Side-chain swaps in a minibinder directed at Secundilactobacillus collinoides dUTPase

The target was a dUTPase from Secundilactobacillus collinoides, or possibly one domain of it. Its site was a largely helical surface with adjoining loops, presenting a mixture of charged, polar and hydrophobic side chains.

Target sequence: MLSVALDLAKMLQTAIQRRNQFLYENDIAISSDETMRGNYVRLDVALAELANAMGWFELTTTPKTADEETTLRNAYLKAMDGFFQVAAKQTWSQLIVQSDDKLAALTSARKAKSLSQQYLSMKQFLYDAFLKHEQPAFEHAWHLFLKLGLVDLGFAGEELEQAFLAE

Starting minibinder: RRDDDDAGGLSEGVYDELWNLAFDVVDEMPDISTAVTLVRAAWSVADAADSDDATAREVIQYVRDALQ

This is the structural model for those sequences.
């Protein structure tokens, strides 16, 4: 991974503004507790959709097409939006933003030997974050997720940013 | 203990080592529950070390030895 141009603060702000606009335009009122549960469920579903798009656990030899690579990037970005919405509601938005130096350090990490272990560990951290209200657990899940995209999937940060903001 | 708030914490290099350790533990530890617990414990001890990089690095080394 050579590019670290990924403005997470701008992407987070955009995600929050889009959600607020949607709720306002559709006159949607949901309790704080149900909003929190819904955000975690949407993130959980988005991560499963990402796993399906990645396909490492499926017993298949079918190569991915170009359309499947775009589907993969979009599934990753949908899950990233899920992290943004959870963080914003939990008042953990500061955990999302990473400096360029931190992103560069992250990209030096090794590719995973076991995507299954990475995925299930991320899920356990997220359940800890929700059930135990543990900010460090959310942070670990977030870092695993960033590493998954930038290292294991090899996305360029600029590509992720441009695709996210174009939505 | 974020970049803006790290004036009195562990050095950035030690935090980078802790993140790489967390990635390696979850990748190499065969029991996922143990892996997640070990990551959380290592971070808890490192947080308690405050500005003591040497103590935090000793924790990192103990965990690295367990991965052998």
């Amino acid at each position: 991974m050579l590019s670290v141009a990924l403005d997470l603060a701008k992407m987070l702000q955009t995600a929050i503004q889009r959600r607020n606009q949607f709720l306002y335009e559709n006159d949607i009122a949901i309790s704080s507790d149900e909003t929190m549960r819904g955000n975690y469920v949407r993130l959980d579903v988005a991560l499963a959709e990402l796993a399906n798009a990645m396909g490492w656990f499926e017993l298949t030899t079918t190569p991915k097409t170009a359309d499947e690579e775009t589907t993969l990037r979009n599934a990753y970005l949908k899950a990233m939006d899920g992290f943004f919405q959870v963080a914003a509601k939990q008042t953990w938005s500061q955990l999302i933003v990473q400096s360029d130096d931190k992103l560069a350090a992250l990209t030096s990490a090794r590719k995973a030997k076991s995507l299954s272990q990475q995925y299930l560990s991320m899920k356990q951290f997220l359940y800890d974050a929700f059930l135990k209200h543990e900010q460090p657990a959310f942070e670990h899940a977030w870092h695993l997720f960033l590493k998954l995209g930038l290292v294991d999937l090899g996305f360029a940060g600029e590509e992720l940013e441009q695709a996210f903001l174009a939505e | 203990r974020r970049d803006d708030d790290d004036a009195g914490g562990l050095s950035e290099g030690v935090y980078d080592e802790l993140w790489n350790l967390a990635f390696d533990v979850v990748d190499e530890m065969p029991d996922i529950s143990t892996a997640v617990t070990l990551v959380r414990a290592a971070w808890s001890v490192a947080d308690a070390a405050d500005s003591d990089d040497a103590t935090a690095r000793e924790v990192i080394q103990y965990v690295r030895d367990a991965l052998q």

All structures and effects on binding described here were computed, and none was measured experimentally. Residues numbered up to 68 belong to the binder, and those above 100 to the target. Each mutant was made from the template, meaning the best design at that point.

The double swap V26->L/V39->D was predicted to be strongly deleterious. In the starting design, V26 of helix 1 lay against S121 and hydrogen-bonded through its backbone to Q117, while V39 of helix 2 rested on F125 and H140. The mutant could not be placed confidently on the target. Burying a carboxylate beside F125 was a plausible cost, although the larger leucine may also have interfered.

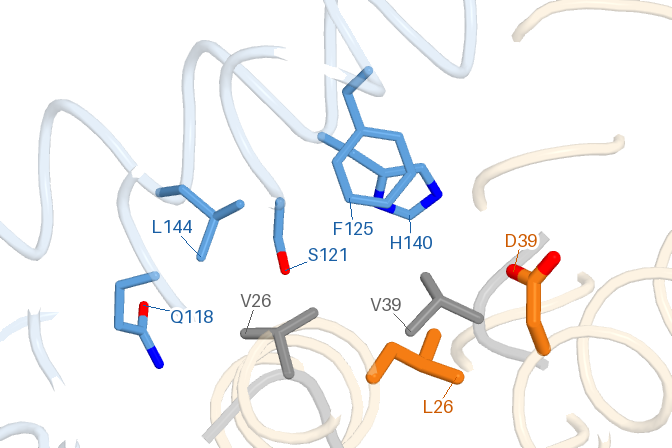
V26->L/V39->D laid onto the template's pose, with old side chains in gray, new ones in orange and target residues, including S121, F125 and H140, in blue. Dashes in these pictures mark polar contacts in a single prediction; the text counts only contacts that most of the models share.

Predicted binding was weaker for R2->S/R40->A. The loop residue R2 had no lasting contact, whereas R40 in helix 2 lay on F125 and formed salt bridges with D128 and E134, despite the nearby positive charge of K132. No reliable pose emerged, but losing these R40 interactions seemed the likelier cause.

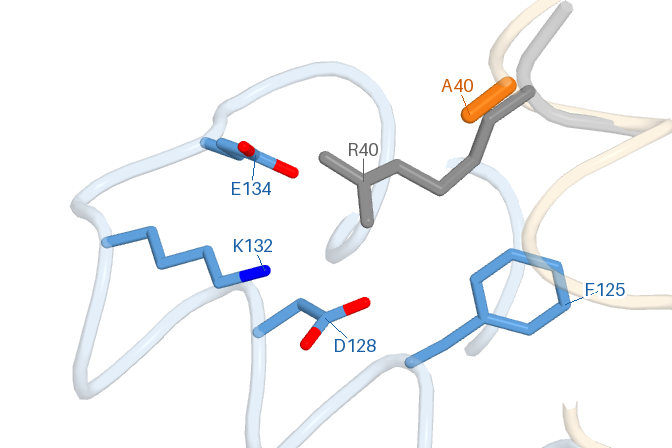
R40->A beside target F125, D128, K132 and E134.

The D27->H/V39->Y mutant was expected to be a weaker binder, and its position on the target was uncertain. D27 of helix 1 had nestled against A112 and K113, hydrogen-bonding to the backbone of K113 and S114. Histidine may have replaced that compact acceptor poorly, and tyrosine may have crowded F125 and H140.

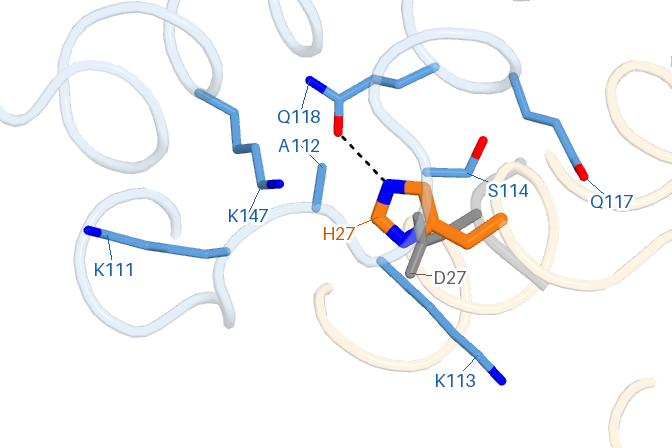
D27->H with the target loop from K111 to S114.

R2->H/D24->V was predicted to be deleterious and gave no dependable model of the complex. Valine could not preserve the salt bridge from D24 in helix 1 to R110, which probably mattered more than the swap at the unengaged R2.

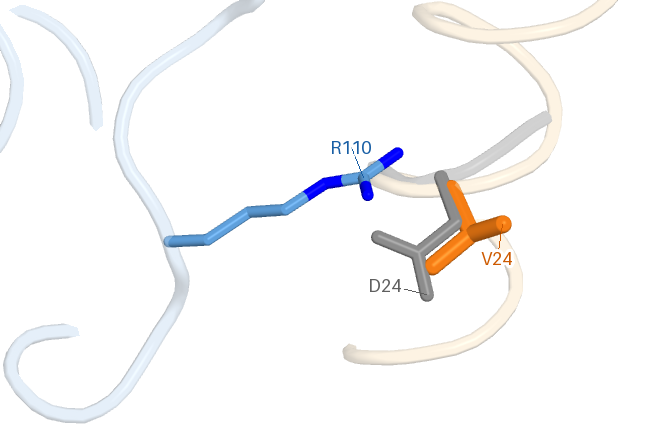
D24->V next to target R110.

With N20->Q/S33->D, predicted binding was stronger, and this mutant became the template. N20 in helix 1 had only grazed S108 and A109, but the longer glutamine hydrogen-bonded to the backbone of A105 and settled against A109. In helix 2, D33 bonded to Q124, where serine had lacked a consistent partner. Binder D16 also gained a salt bridge with K102. Either swap, or both, could have supplied the benefit.

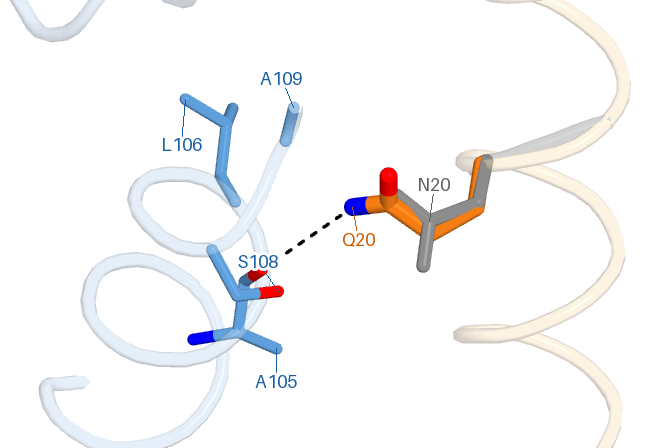
N20->Q near target A105, L106, S108 and A109.

The single swap I32->K made predicted binding much weaker. I32 in helix 2 had sat against L120 and S121, and with lysine there the binder had no well-defined placement. This patch apparently required a hydrophobic partner, since a charged amine is costly to withdraw from water.

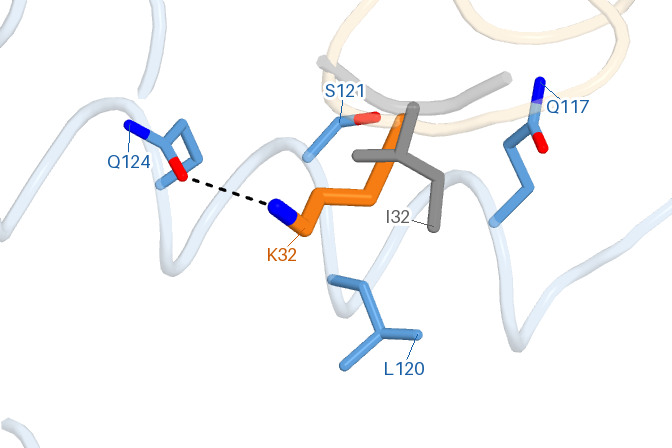
I32->K among target Q117, L120, S121 and Q124.

D24->K/V36->P was predicted to be highly deleterious, leaving no trustworthy pose. Lysine put a positive charge where D24 had paired with R110. Proline replaced a valine that fitted against S121, Q124 and F125, and, lacking a backbone amide hydrogen, could also have distorted helix 2. The two effects could not be separated.

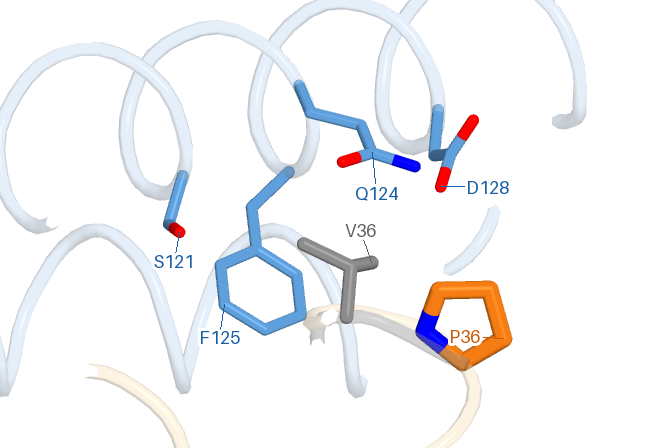
V36->P facing target S121, Q124, F125 and D128.

A weaker binder was expected from F23->L/R40->Q. The F23 ring in helix 1 had touched L106, A109, H143, L144 and K147, of which leucine retained only K147. Q40 stayed on F125 and hydrogen-bonded to D128 but lacked the arginine's salt bridges. Binder D16 also lost hold of K102 and A105, and Q20 lost its bond to A105, suggesting a wider loosening of helix 1.

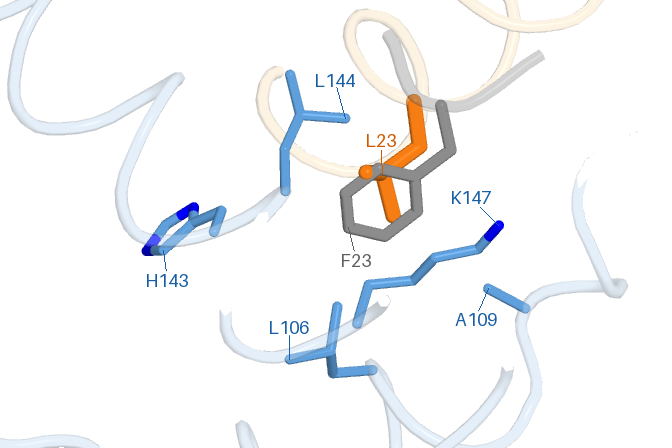
F23->L amid target L106, A109, H143, L144 and K147.

For W19->Q/V26->F, predicted binding was far weaker. In the template's first helix, W19 had covered E139, H140 and H143, and V26 had fitted among Q118, S121 and L144. The mutant's pose was unresolved, but glutamine presumably gave up a broad aromatic surface, while phenylalanine may have overfilled the valine's space.

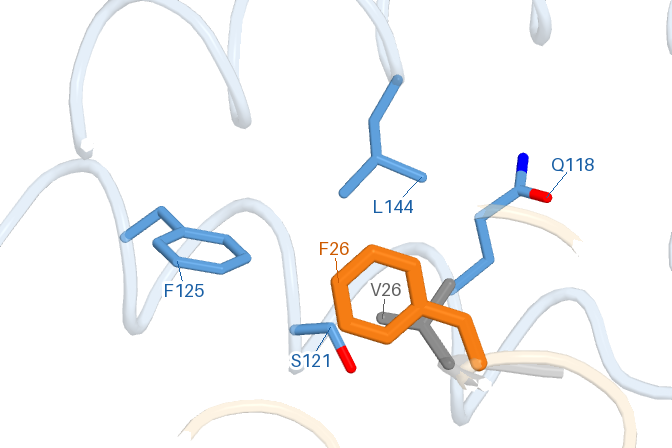
V26->F with target Q118, S121, F125 and L144.

A49->P/E58->A was predicted to be beneficial, and both swaps entered the template. Neither loop position 49 nor position 58 in helix 3 made persistent contact with the target before or after, so the contacts did not explain the gain. Stiffening of the loop by proline was one possibility.

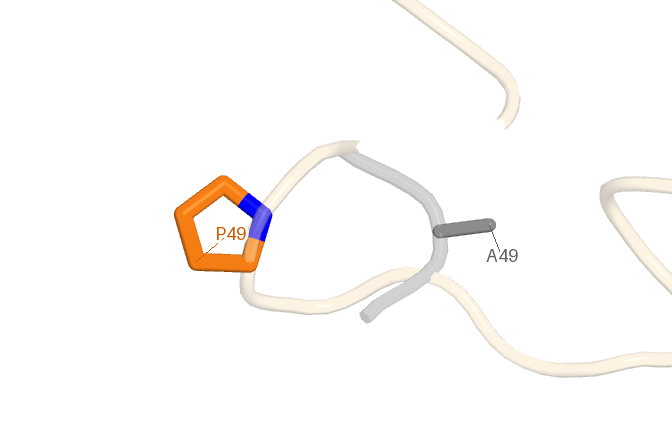
A49->P, with the old binder laid onto the new pose and no target residue near enough to draw.

The Y15->F/V36->L mutant was expected to be a much weaker binder and could not be positioned reliably. Y15 in helix 1 had merely brushed K102, whereas V36 lay against S121, Q124 and F125. Crowding by leucine was therefore a reasonable suspicion, though this pair alone could not establish it.

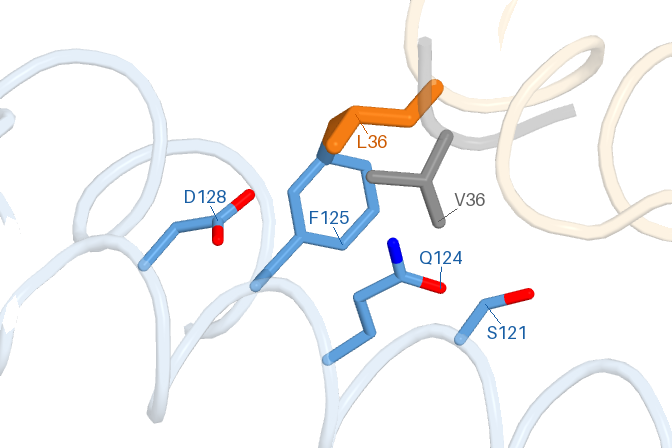
V36->L opposite target S121, Q124, F125 and D128.

Predicted binding weakened with M29->L/V36->A. Loop residue 29 kept its hydrogen bond to Q117, which was made through the binder's backbone. Alanine at 36 still touched F125 but no longer reached S121 or Q124, which suggested an underfilled interface. Binder E12 also came near the similarly charged D101.

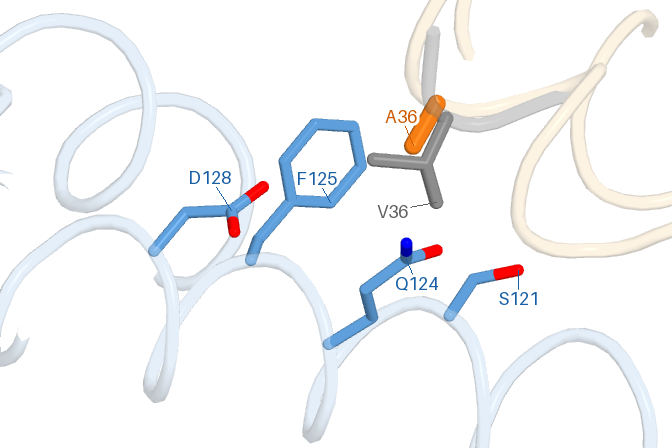
V36->A alongside target S121, Q124, F125 and D128.

D27->E/W43->G was predicted to be severely deleterious, and no convincing complex was obtained. Glutamate kept the charge of D27, but its extra length may have spoiled the hydrogen bonds to the K113 and S114 backbone. Glycine removed the indole that had rested on H140 and may also have destabilized helix 2.

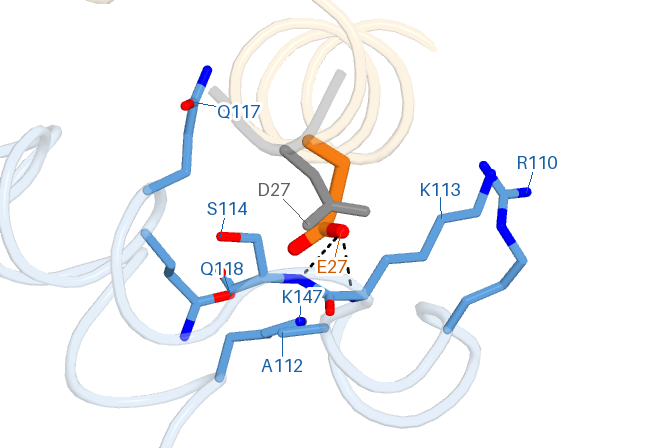
D27->E near target R110, A112, K113, S114 and Q117.

On its own, Y15->F gave weaker predicted binding. Phenylalanine leaned on K102 more fully than tyrosine had, but binder E12 approached D101, so repulsion may have offset the added contact. The loss was smaller than for Y15->F/V36->L on the same template, implying that leucine at 36 had done further harm.

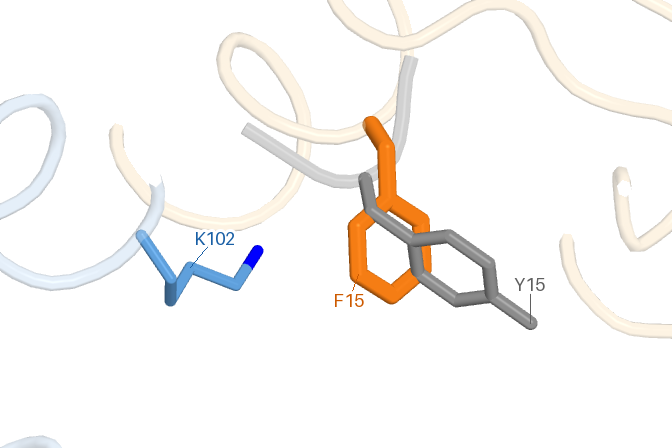
Y15->F beside target K102.

A22->S was expected to yield a stronger binder and was carried into the template. Alanine and serine at this helix 1 position both made only glancing contact with H140. The gain belonged to this swap alone, but no new interaction accounted for it.

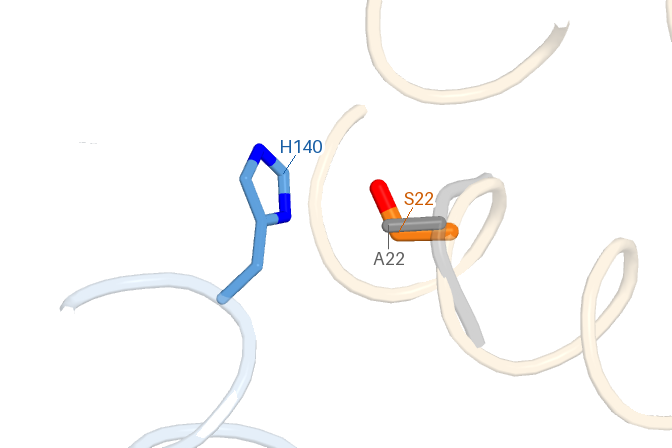
A22->S next to target H140.

The E12->M/Q20->D pair in helix 1 was predicted to be deleterious. Methionine forfeited the salt bridge from E12 to K102 and found no stable substitute. Aspartate, shorter than glutamine and without its amide donor, lost the hydrogen bond to the A105 backbone and scarcely reached A109.

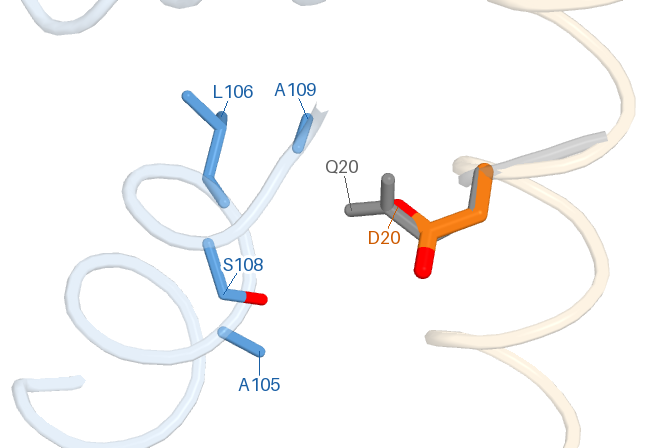
Q20->D with target A105, L106, S108 and A109.

R40->H/W43->T led to much weaker predicted binding. H40 touched F125 and A137 and hydrogen-bonded to D128, while T43 bonded to H140. These interactions apparently could not compensate for the arginine's salt bridges to D128 and E134 and the tryptophan's broad contact with H140. Binder D16 also slipped off A105.

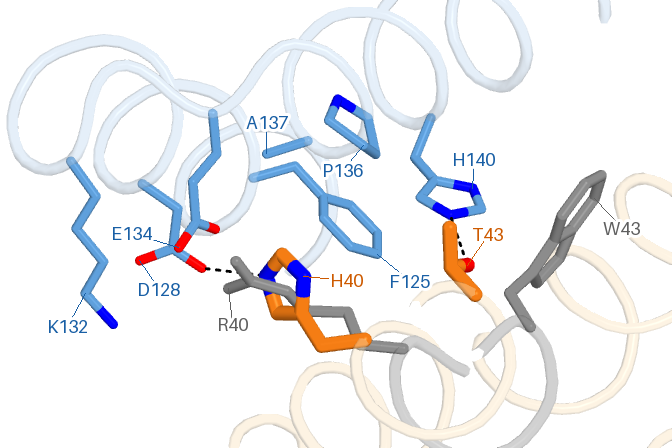
R40->H/W43->T among target F125, D128, E134, A137 and H140.

F23->M was predicted to be strongly deleterious. Methionine kept contact with A109 and K147 but not with L106, H143 or L144, and Q20 lost its bond to A105. A new salt bridge from D27 to R110 and contact between E28 and R110 did not make up the difference. As a lone swap, it suggested that a flexible hydrophobic chain could not stand in for the flat ring.

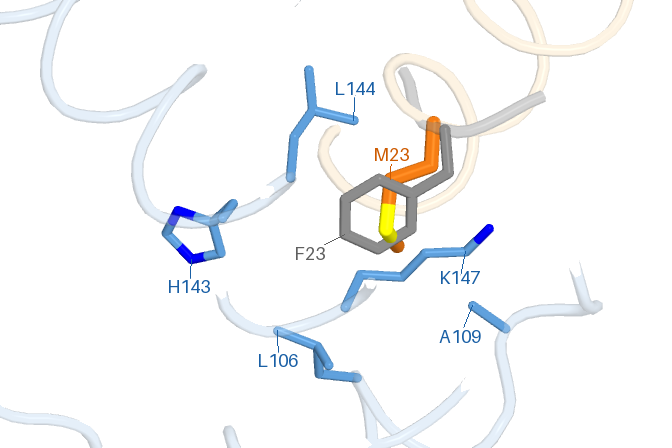
F23->M surrounded by target L106, A109, H143, L144 and K147.

The best design overall carried N20->Q/A22->S/S33->D/A49->P/E58->A. It was expected to be a much stronger binder than the starting design, and its interface was modelled with confidence.

Final sequence: RRDDDDAGGLSEGVYDELWQLSFDVVDEMPDIDTAVTLVRAAWSVADAPDSDDATARAVIQYVRDALQ

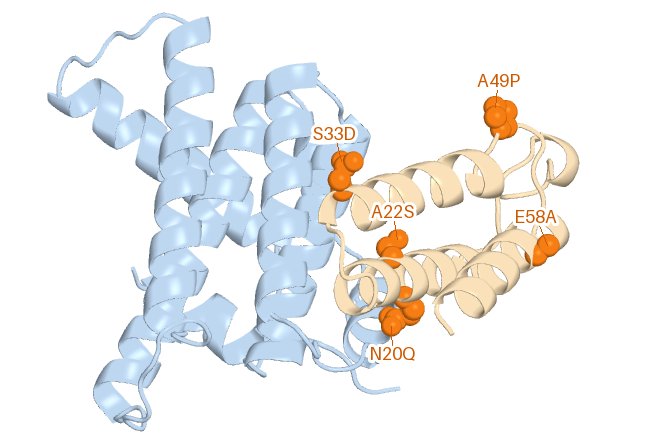
The whole final complex, with the target in pale blue, the binder in pale orange and side chains that differ from the start as orange spheres.

Taken together, the predictions favored a closely fitted hydrophobic face across binder helices 1 and 2. The clearest preferences were for an aromatic F23 among L106, A109, H143, L144 and K147, a nonpolar I32 against L120 and S121, and a valine-sized residue at 36 beside F125. Tyrosine was preferred to phenylalanine at 15. Evidence from paired swaps, and thus less certain, supported compact valines at 26 and 39 and tryptophans at 19 and 43 around H140.

Around this face, the predictions favored polar groups of matching charge and reach: E12 and D16 near K102, D24 near R110, D27 at the K113 and S114 backbone, and R40 between D128 and E134. Gains came from Q20 and D33 together, which added hydrogen bonds to A105 and Q124, and from S22 and the P49/A58 pair, for reasons the contacts did not reveal. The models argued against putting charge or proline into the hydrophobic face, resizing its valines, trimming its aromatic rings or removing the salt bridges around it.